# Mutating a minibinder against a Thermoplasmata CoA-binding protein

The target was a CoA-binding protein from Thermoplasmata, or possibly one domain of it.

Target sequence: MRIMLIKNEDKILKIAKNAKNVAVVGISENKERASYQISQQIKDRYNLFMVNPRYYGKEILGKKVYASLKDIEEKIDIVNVFRNPKFIEEILREAVEINAKVVWLQPGSENMELIEKYKDKIDIIYNSCLGVVSKMIK

Starting binder: SIIEELVEIVKGVSSTKSKEKLLLKLFRYFVEQAKKIPSKKKKGPDDDDDDSRDKYFLAPDKMFFEIIDLL

Here is the predicted structure of the unmutated complex.
Amino acid sequence: MRIMLIKNEDKILKIAKNAKNVAVVGISENKERASYQISQQIKDRYNLFMVNPRYYGKEILGKKVYASLKDIEEKIDIVNVFRNPKFIEEILREAVEINAKVVWLQPGSENMELIEKYKDKIDIIYNSCLGVVSKMIK
Amino acid sequence: SIIEELVEIVKGVSSTKSKEKLLLKLFRYFVEQAKKIPSKKKKGPDDDDDDSRDKYFLAPDKMFFEIIDLL
């Protein structure tokens, strides 16, 4: 079954290689969380835009935290998602609204019902980690 | 070790693009296997955090960071 999920490794690698602006949705100030650790891994490759209404107004990894994707003026190439699967629909809606190029659901954020619902509206990657993929492509 | 064996397999692939594809396919496989591990550990004050990944989901990441460093 081919989904508008980006299952093709060549396409995933190309997206990670060509991206510049990455929104990190679900960023945490807790250094033990994947959202923090992966953002730290990729901060030198991408322009990061931190998004989490819980931490709105704070700085994480030297970046101001936005309340919403819609508050970011810059064009977003990758919406990198670290959220509980039951909370990703709002993120998908906002990503479509701002015309982001792809939603990247980090491992553990995927919701197959919502992926099926949104696959015709925006490109979606799941079961991949941007931190690992960006390190592969050097 | 299994990491060293995987490194040798990847080194045997003839092109950089084919190595990247193989690495990504392997990583995705290990992510799928990691999801089968029950996640019932108690967490500290951040258990209500919306971050969906926890330490057990990072094991494939750390493994592959090491594999890539050895290439």
């Amino acid at each position: 079954m081919r989904i508008m999920l980006i299952k093709n490794e060549d396409k995933i690698l190309k997206i990670a290689k060509n991206a510049k602006n990455v929104a990190v949705v679900g960023i945490s100030e807790n250094k033990e969380r994947a959202s923090y650790q992966i953002s730290q891994q990729i901060k030198d490759r991408y322009n990061l835009f931190m998004v989490n209404p819980r931490y709105y107004g704070k700085e994480i990894l030297g970046k101001k935290v936005y309340a919403s994707l819609k508050d970011i003026e810059e064009k977003i190439d990758i919406v990198n998602v670290f959220r509980n699967p039951k909370f990703i629909e709002e993120i998908l809606r906002e990503a479509v609204e701002i015309n982001a190029k792809v939603v990247w659901l980090q491992p553990g954020s995927e919701n197959m019902e919502l992926i099926e619902k949104y696959k015709d509206k925006i490109d979606i990657i799941y079961n991949s980690c941007l931190g690992v993929v960006s390190k592969m492509i050097k | 070790s299994i990491i060293e064996e995987l490194v040798e397999i990847v080194k045997g692939v003839s092109s950089t693009k084919s190595k990247e594809k193989l690495l990504l396919k392997l990583f995705r496989y290990f992510v799928e296997q990691a999801k089968k591990i029950p996640s019932k550990k108690k967490k500290g004050p951040d258990d209500d955090d919306d971050d969906s990944r926890d330490k057990y989901f990072l094991a494939p990441d750390k493994m592959f960071f090491e594999i890539i460093d050895l290439l």

All structures and binding effects here are computed predictions, not experimental measurements.

## Round 1: leucine 24 to alanine, phenylalanine 27 to methionine, serine 52 to aspartate

The variant ranked far lower than the starting design and could not be placed reliably. On the binder's second helix, Leu24 had rested against target Glu9, Ile12, Leu13 and Met136, and Phe27 against Ser128, Cys129 and Val132. Binder Ser52 had only grazed target Asn84. Shrinking the leucine and removing the ring probably left this largely hydrophobic patch poorly filled.

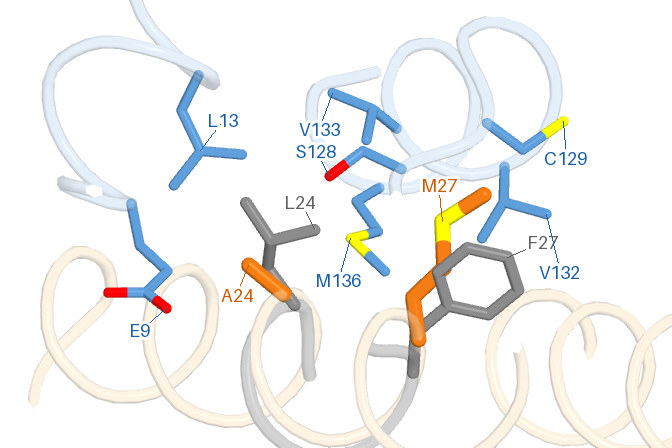
Binder positions 24 and 27 near target Leu13, Val132 and Met136, overlaid on the earlier pose, with old side chains gray, new ones orange and target residues blue. Only one of the repeated predictions is pictured each time, with dashes for its possible hydrogen bonds; the discussion ignores those that don't recur across predictions.

## Round 2: leucine 24 to glutamine, aspartate 50 to tyrosine

Predicted binding was much weaker, again without a dependable pose. Glutamine offered a polar amide to the greasy surface that binder Leu24 had covered, while tyrosine removed the salt bridge from Asp50, in a binder loop, to target Arg83. Either could have been costly.

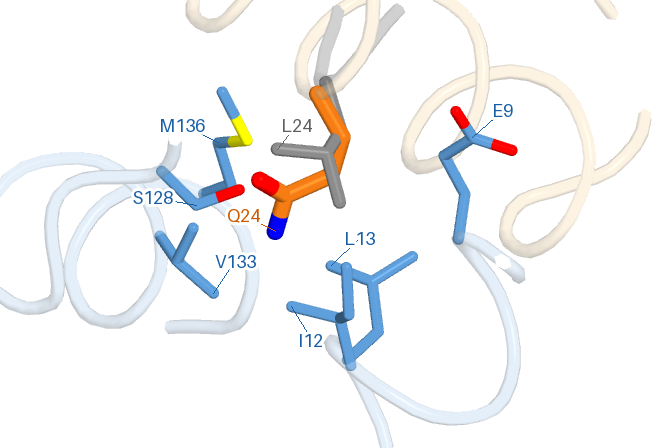
Leucine 24 to glutamine, overlaid on the earlier pose near target Ile12, Leu13 and Met136.

## Round 3: glutamate 20 to glutamine, arginine 28 to methionine, phenylalanine 57 to leucine

The modelled interface improved, and this variant became the current lead. Binder Gln20 kept the glutamate's packing against target Leu13 and Ile137 and added a hydrogen bond to the Met136 backbone, plausibly because an amide can donate one where a carboxylate cannot.

Binder Met28 lay against target Ile12, giving up the arginine's salt bridge to Glu9 and hydrogen bonds to Tyr126 and Ser128. That polar network was evidently dispensable in this combination. Binder position 57 made no consistent contact before or after, and no single mutation can take the credit.

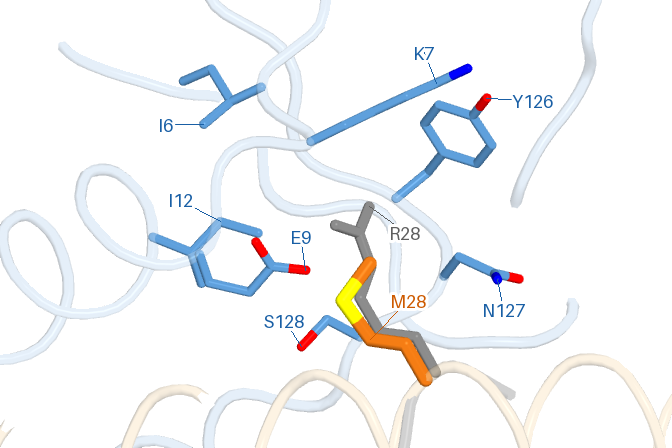
Arginine 28 to methionine beside target Glu9, Ile12, Tyr126 and Ser128.

## Round 4: lysine 21 to asparagine, lysine 25 to glutamate, glutamate 32 to methionine

This combination ranked far below the current lead, and its placement was uncertain. Binder Lys21 had formed a salt bridge with target Asp10, Lys25 had lain against Glu9, and Glu32 had hydrogen-bonded to Asn127. Removing two positive charges and adding a negative one beside the target's acidic pair was a likely problem.

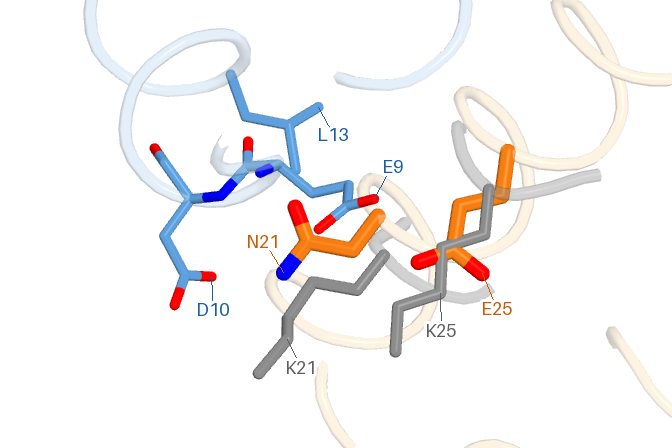
Lysine 21 to asparagine and lysine 25 to glutamate, overlaid on the earlier pose near target Glu9 and Asp10.

## Round 5: lysine 21 to arginine, aspartate 49 to proline

Predicted binding was essentially unchanged, so the current lead stayed. Binder Arg21 preserved the salt bridge to target Asp10, suggesting that either positive side chain could serve. In the binder's loop, Pro49 settled against target Asn52, Arg54 and Arg83, but some packing by the second helix disappeared, perhaps offsetting it.

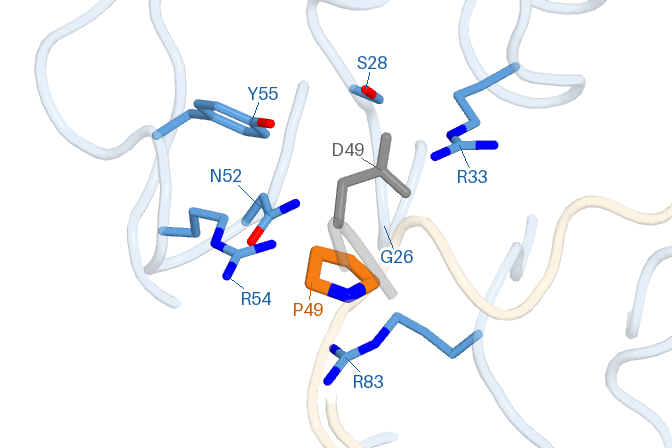
Aspartate 49 to proline beside target Asn52, Arg54 and Arg83.

## Round 6: leucine 24 to alanine, glutamate 32 to glutamine, phenylalanine 64 to aspartate

The modelled interface deteriorated sharply, leaving no trustworthy pose. This was the third heavy loss involving binder Leu24, which pointed to a need for hydrophobic bulk against target Leu13 and Met136. However, binder Asp64 also put a charge where phenylalanine had brushed the nonpolar target Val132, and Gln32 changed the partner of target Asn127.

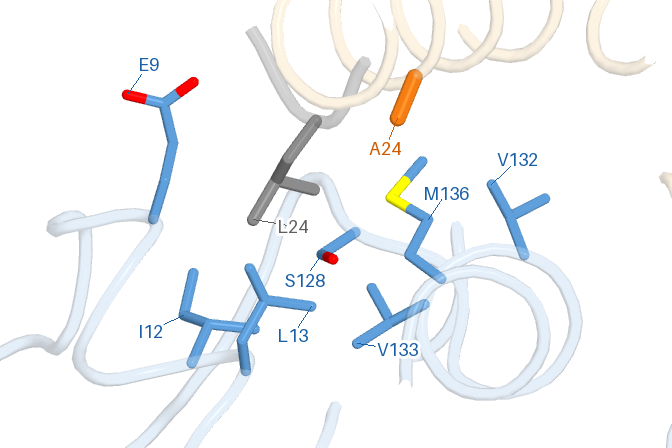
Leucine 24 to alanine among target Ile12, Leu13 and Met136.

## Round 7: valine 31 to serine, aspartate 61 to valine

The pair ranked lower and was dropped. Binder Val31 had packed against target Pro107 and Asn127, whereas the smaller serine only skimmed Pro107. On the binder's third helix, Val61 met target Ile38 instead of the aspartate's neighbors, Cys129 and Val132. The pose shifted, and the binder's second helix lost several hydrophobic contacts, so the cost may have come from that rearrangement.

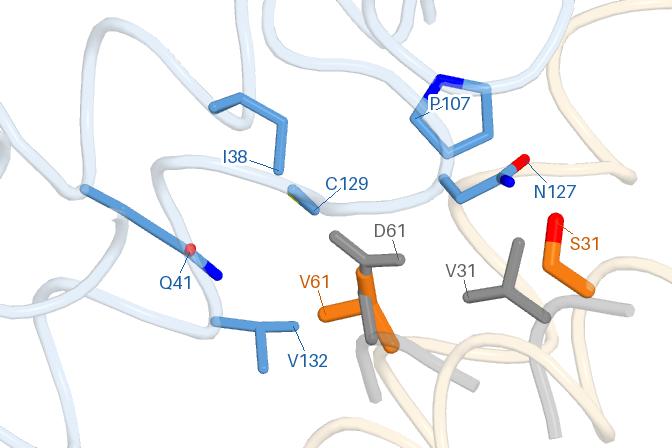
Valine 31 to serine and aspartate 61 to valine, with target Ile38, Pro107 and Val132.

## Round 8: glutamine 20 to alanine, aspartates 50 and 51 to asparagine

Predicted binding became far weaker, and no convincing pose emerged. Alanine at binder position 20 could supply neither the glutamine's reach toward target Leu13 nor its hydrogen bond to Met136. In the current lead, the two aspartates only grazed target Phe82, Arg83 and Arg33, but their charge may still have attracted those arginines from a distance.

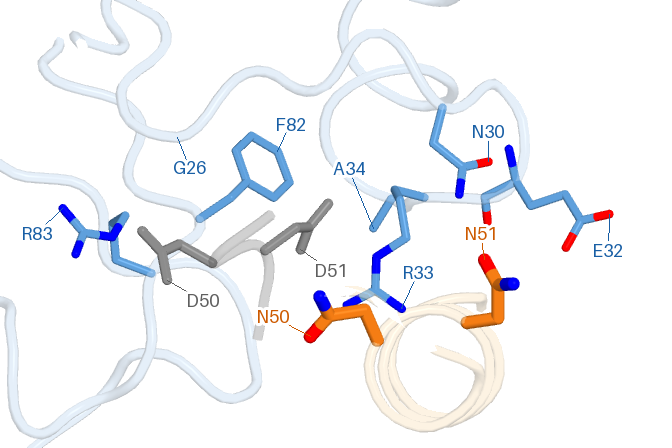
Aspartates 50 and 51 to asparagine, overlaid on the earlier pose near target Arg33 and Arg83.

## Round 9: glutamine 20 to tyrosine, aspartate 50 to asparagine

Here the ranking fell a long way. The binder adopted a different pose, with Tyr20 against target Glu9, Ser128, Val132 and Val133, and hydrogen-bonded to Ser128. Binder Asn50 had no lasting partner. The ring may have fitted the glutamine's site poorly, but the asparagine was shared with round 8 and could have contributed to both losses.

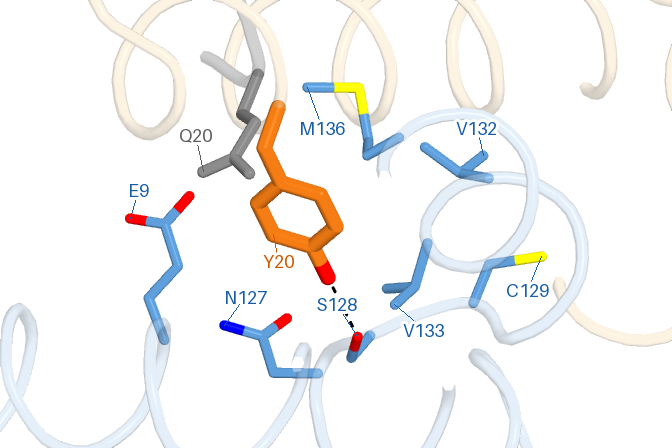
Glutamine 20 to tyrosine near target Ser128, Val132 and Val133, with the old binder overlaid on the new pose.

## Round 10: lysine 21 to histidine, leucine 23 to tyrosine, aspartate 50 to tyrosine

This variant ranked much lower and had no reliable placement. Mostly uncharged, histidine was a poor substitute in binder Lys21's salt bridge to target Asp10. Tyrosine at binder position 23 might have crowded target Met136, where the leucine had rested. Binder Asp50 again lost its charge near target Arg83, though never as a lone mutation.

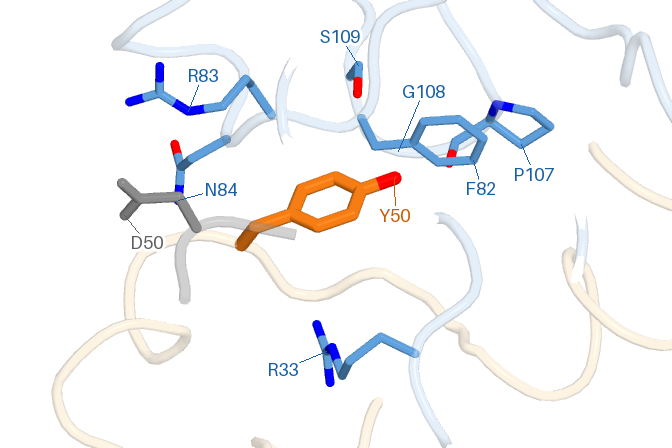
Aspartate 50 to tyrosine, overlaid on the earlier pose near target Phe82 and Arg83.

## Round 11: aspartate 61 to valine, phenylalanine 65 to tryptophan

Predicted binding was stronger, and both mutations passed into the current lead. Binder Val61 packed against target Ile38 and Val132, a setting that should suit a hydrocarbon better than a carboxylate. Binder Trp65 retained the phenylalanine's contacts with target Ile38, Gln41, Gly131 and Lys135, lost Val132, and added a hydrogen bond to the Gly131 backbone, which an indole can donate and a phenyl ring cannot.

The pose shifted, with binder Lys17 gaining a salt bridge to target Asp10 and Leu24 leaving Ile12 and Leu13. Since Val61 had also featured in round 7's loss, any benefit from it probably depended on the accompanying mutation.

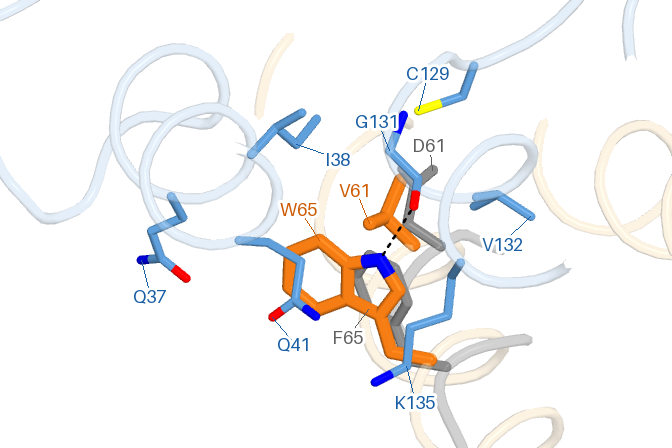
Aspartate 61 to valine and phenylalanine 65 to tryptophan, with target Ile38, Gly131, Val132 and Lys135.

## Round 12: alanine 34 to methionine, lysine 35 to glutamine

The ranking hardly moved, and neither mutation was kept. Binder position 34 had no regular target contact with either side chain. Binder Gln35 gave up the lysine's salt bridge to target Glu110, while Asp51 gained one to target Arg33. The Glu110 pairing therefore looked replaceable.

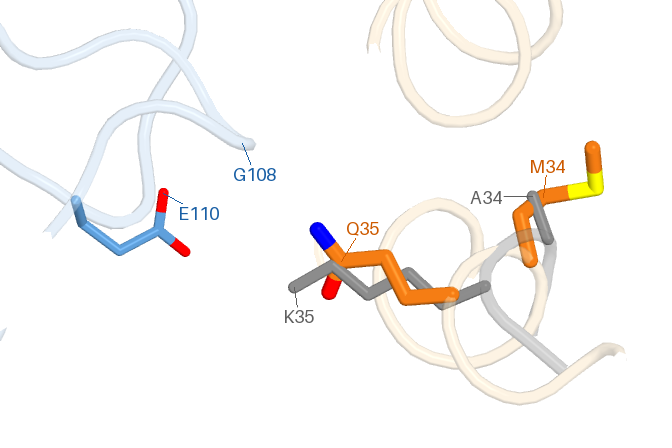
Alanine 34 to methionine and lysine 35 to glutamine, with target Gly108 and Glu110.

## Round 13: valine 31 to serine, aspartate 54 to asparagine

The modelled interface was about as good as before, leaving the current lead in place. Binder Val31 now only skimmed target Pro107, so serine had little to lose. Binder Asn54 surrendered a salt bridge to target Arg33 but kept the hydrogen bond to the Ala34 backbone. Repulsion between binder Arg53 and target Arg33 also seemed to ease, possibly compensating.

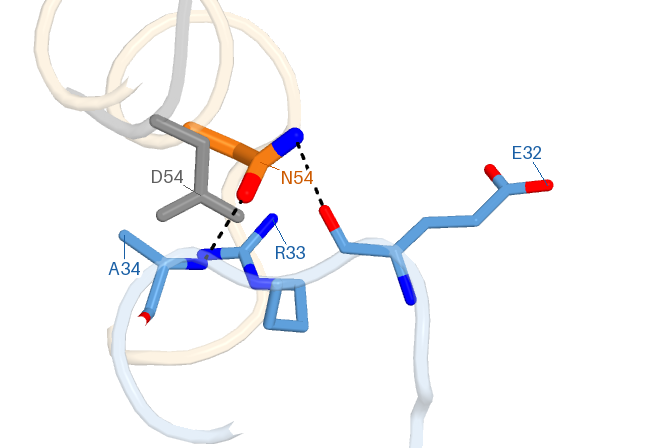
Aspartate 54 to asparagine beside target Arg33 and Ala34.

## Round 14: arginine 53 to glutamine, lysine 62 to arginine

Predicted binding held level, and the pair was not adopted. Binder Gln53 removed the positive charge near target Arg33 and hydrogen-bonded to Ser109 and the Pro107 backbone. Binder Arg62 kept the lysine's hydrogen bond to target Gln37. Packing lost by binder Leu57 and Trp65 may have cancelled any gain.

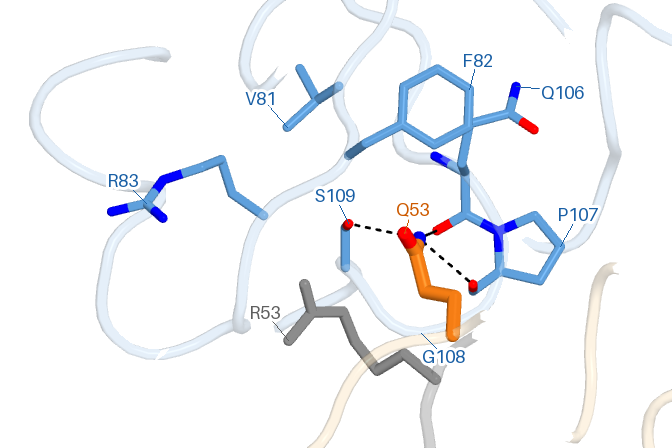
Arginine 53 to glutamine near target Pro107, Gly108 and Ser109.

## Round 15: valine 31 to serine, glutamate 32 to threonine, proline 38 to valine

These mutations ranked alongside the current lead without replacing it. Binder positions 32 and 38 had no persistent target contact before or after, and position 31 still only brushed target Pro107. All three appeared peripheral in this pose.

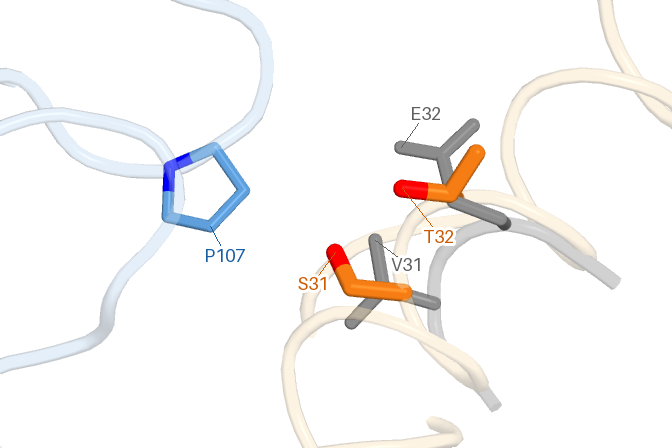
Valine 31 to serine and glutamate 32 to threonine, with target Pro107.

## Round 16: lysine 17 to glutamate, tyrosine 56 to glycine

There was no real change in predicted binding, and the current lead stood. Binder Glu17 turned a salt bridge with target Asp10 into a meeting of like charges, and Gly56 lost the tyrosine's contact with target Gly108. The contacts did not readily explain this tolerance, although binder Leu24 regained target Leu13.

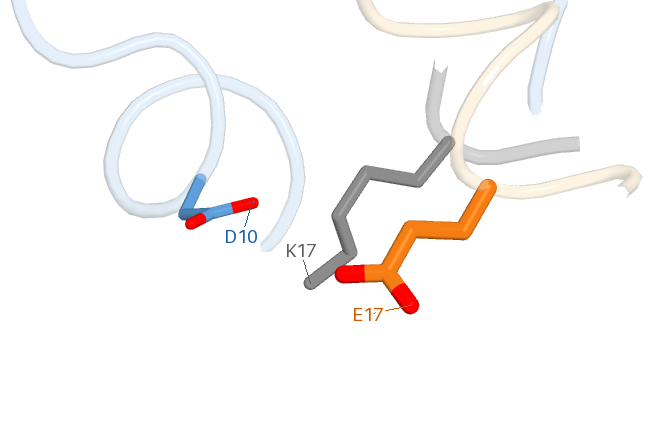
Lysine 17 to glutamate beside target Asp10.

## Round 17: lysine 25 to methionine, phenylalanine 27 to leucine, leucine 58 to glutamate

The modelled interface deteriorated badly, and the variant was discarded. Binder Leu27 still touched target Val132 but lost the ring's contact with Cys129, and Met25 lost the lysine's slight contact with target Glu9. Binder Leu58 had packed against target Ala34 and Gln37; glutamate left Gln37 and gained a salt bridge to Arg33 and a hydrogen bond to the Ala34 backbone.

Elsewhere, binder Leu57 left target Phe82 and Asp48 lost its salt bridge to target Arg83. The new polar bonds apparently could not offset these losses.

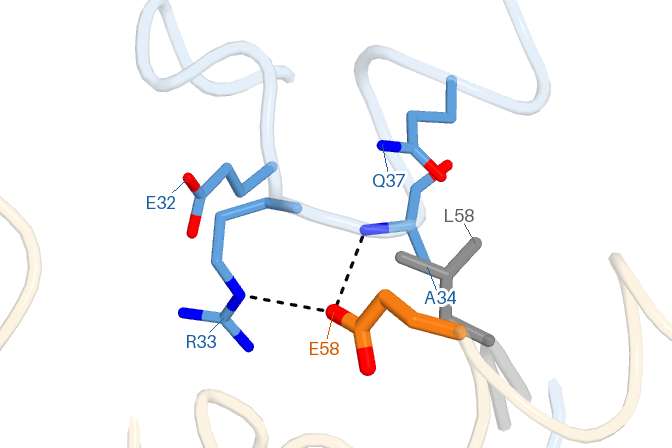
Leucine 58 to glutamate beside target Arg33, Ala34 and Gln37.

## The resulting design

The best design came from round 11 and ranked far higher than the start, with a confidently modelled interface. It carried five mutations, to Gln20, Met28, Leu57, Val61 and Trp65.

Final binder: SIIEELVEIVKGVSSTKSKQKLLLKLFMYFVEQAKKIPSKKKKGPDDDDDDSRDKYLLAPVKMFWEIIDLL

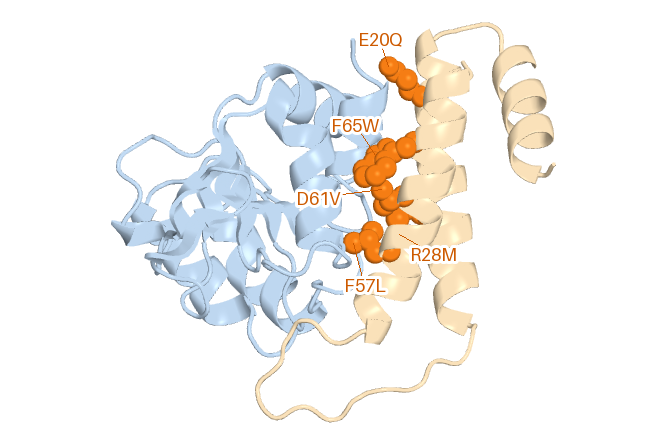
The final complex, with the target pale blue, the binder pale orange and the mutated side chains as orange spheres.

## What the predictions favor against this target

The predictions favored hydrophobic coverage around target Val132 and Met136, supplied by binder Leu23, Leu24, Phe27, Phe64 and Ile68. Binder Leu57, Leu58 and Val61 extended that coverage over target Ala34 and Ile38, with Leu57 also reaching Phe82, Pro107 and Cys129. The preferred combination included tryptophan at binder position 65, hydrogen-bonded to the target Gly131 backbone, glutamine at 20 and methionine at 28.

Around this core, the models favored lysine or arginine at binder position 21 facing target Asp10, and an acidic loop, including Asp48 and Asp50, near target Arg33 and Arg83. Binder positions 17, 31, 35, 53 and 54 tolerated the substitutions tried on the final design.

The predictions argued against making binder Leu24 small or polar, removing the Phe27 ring, putting alanine or tyrosine at 20, and losing the charge at 21, 25 or 50. Each of those changes came with other mutations, so these cautions rest on combined effects.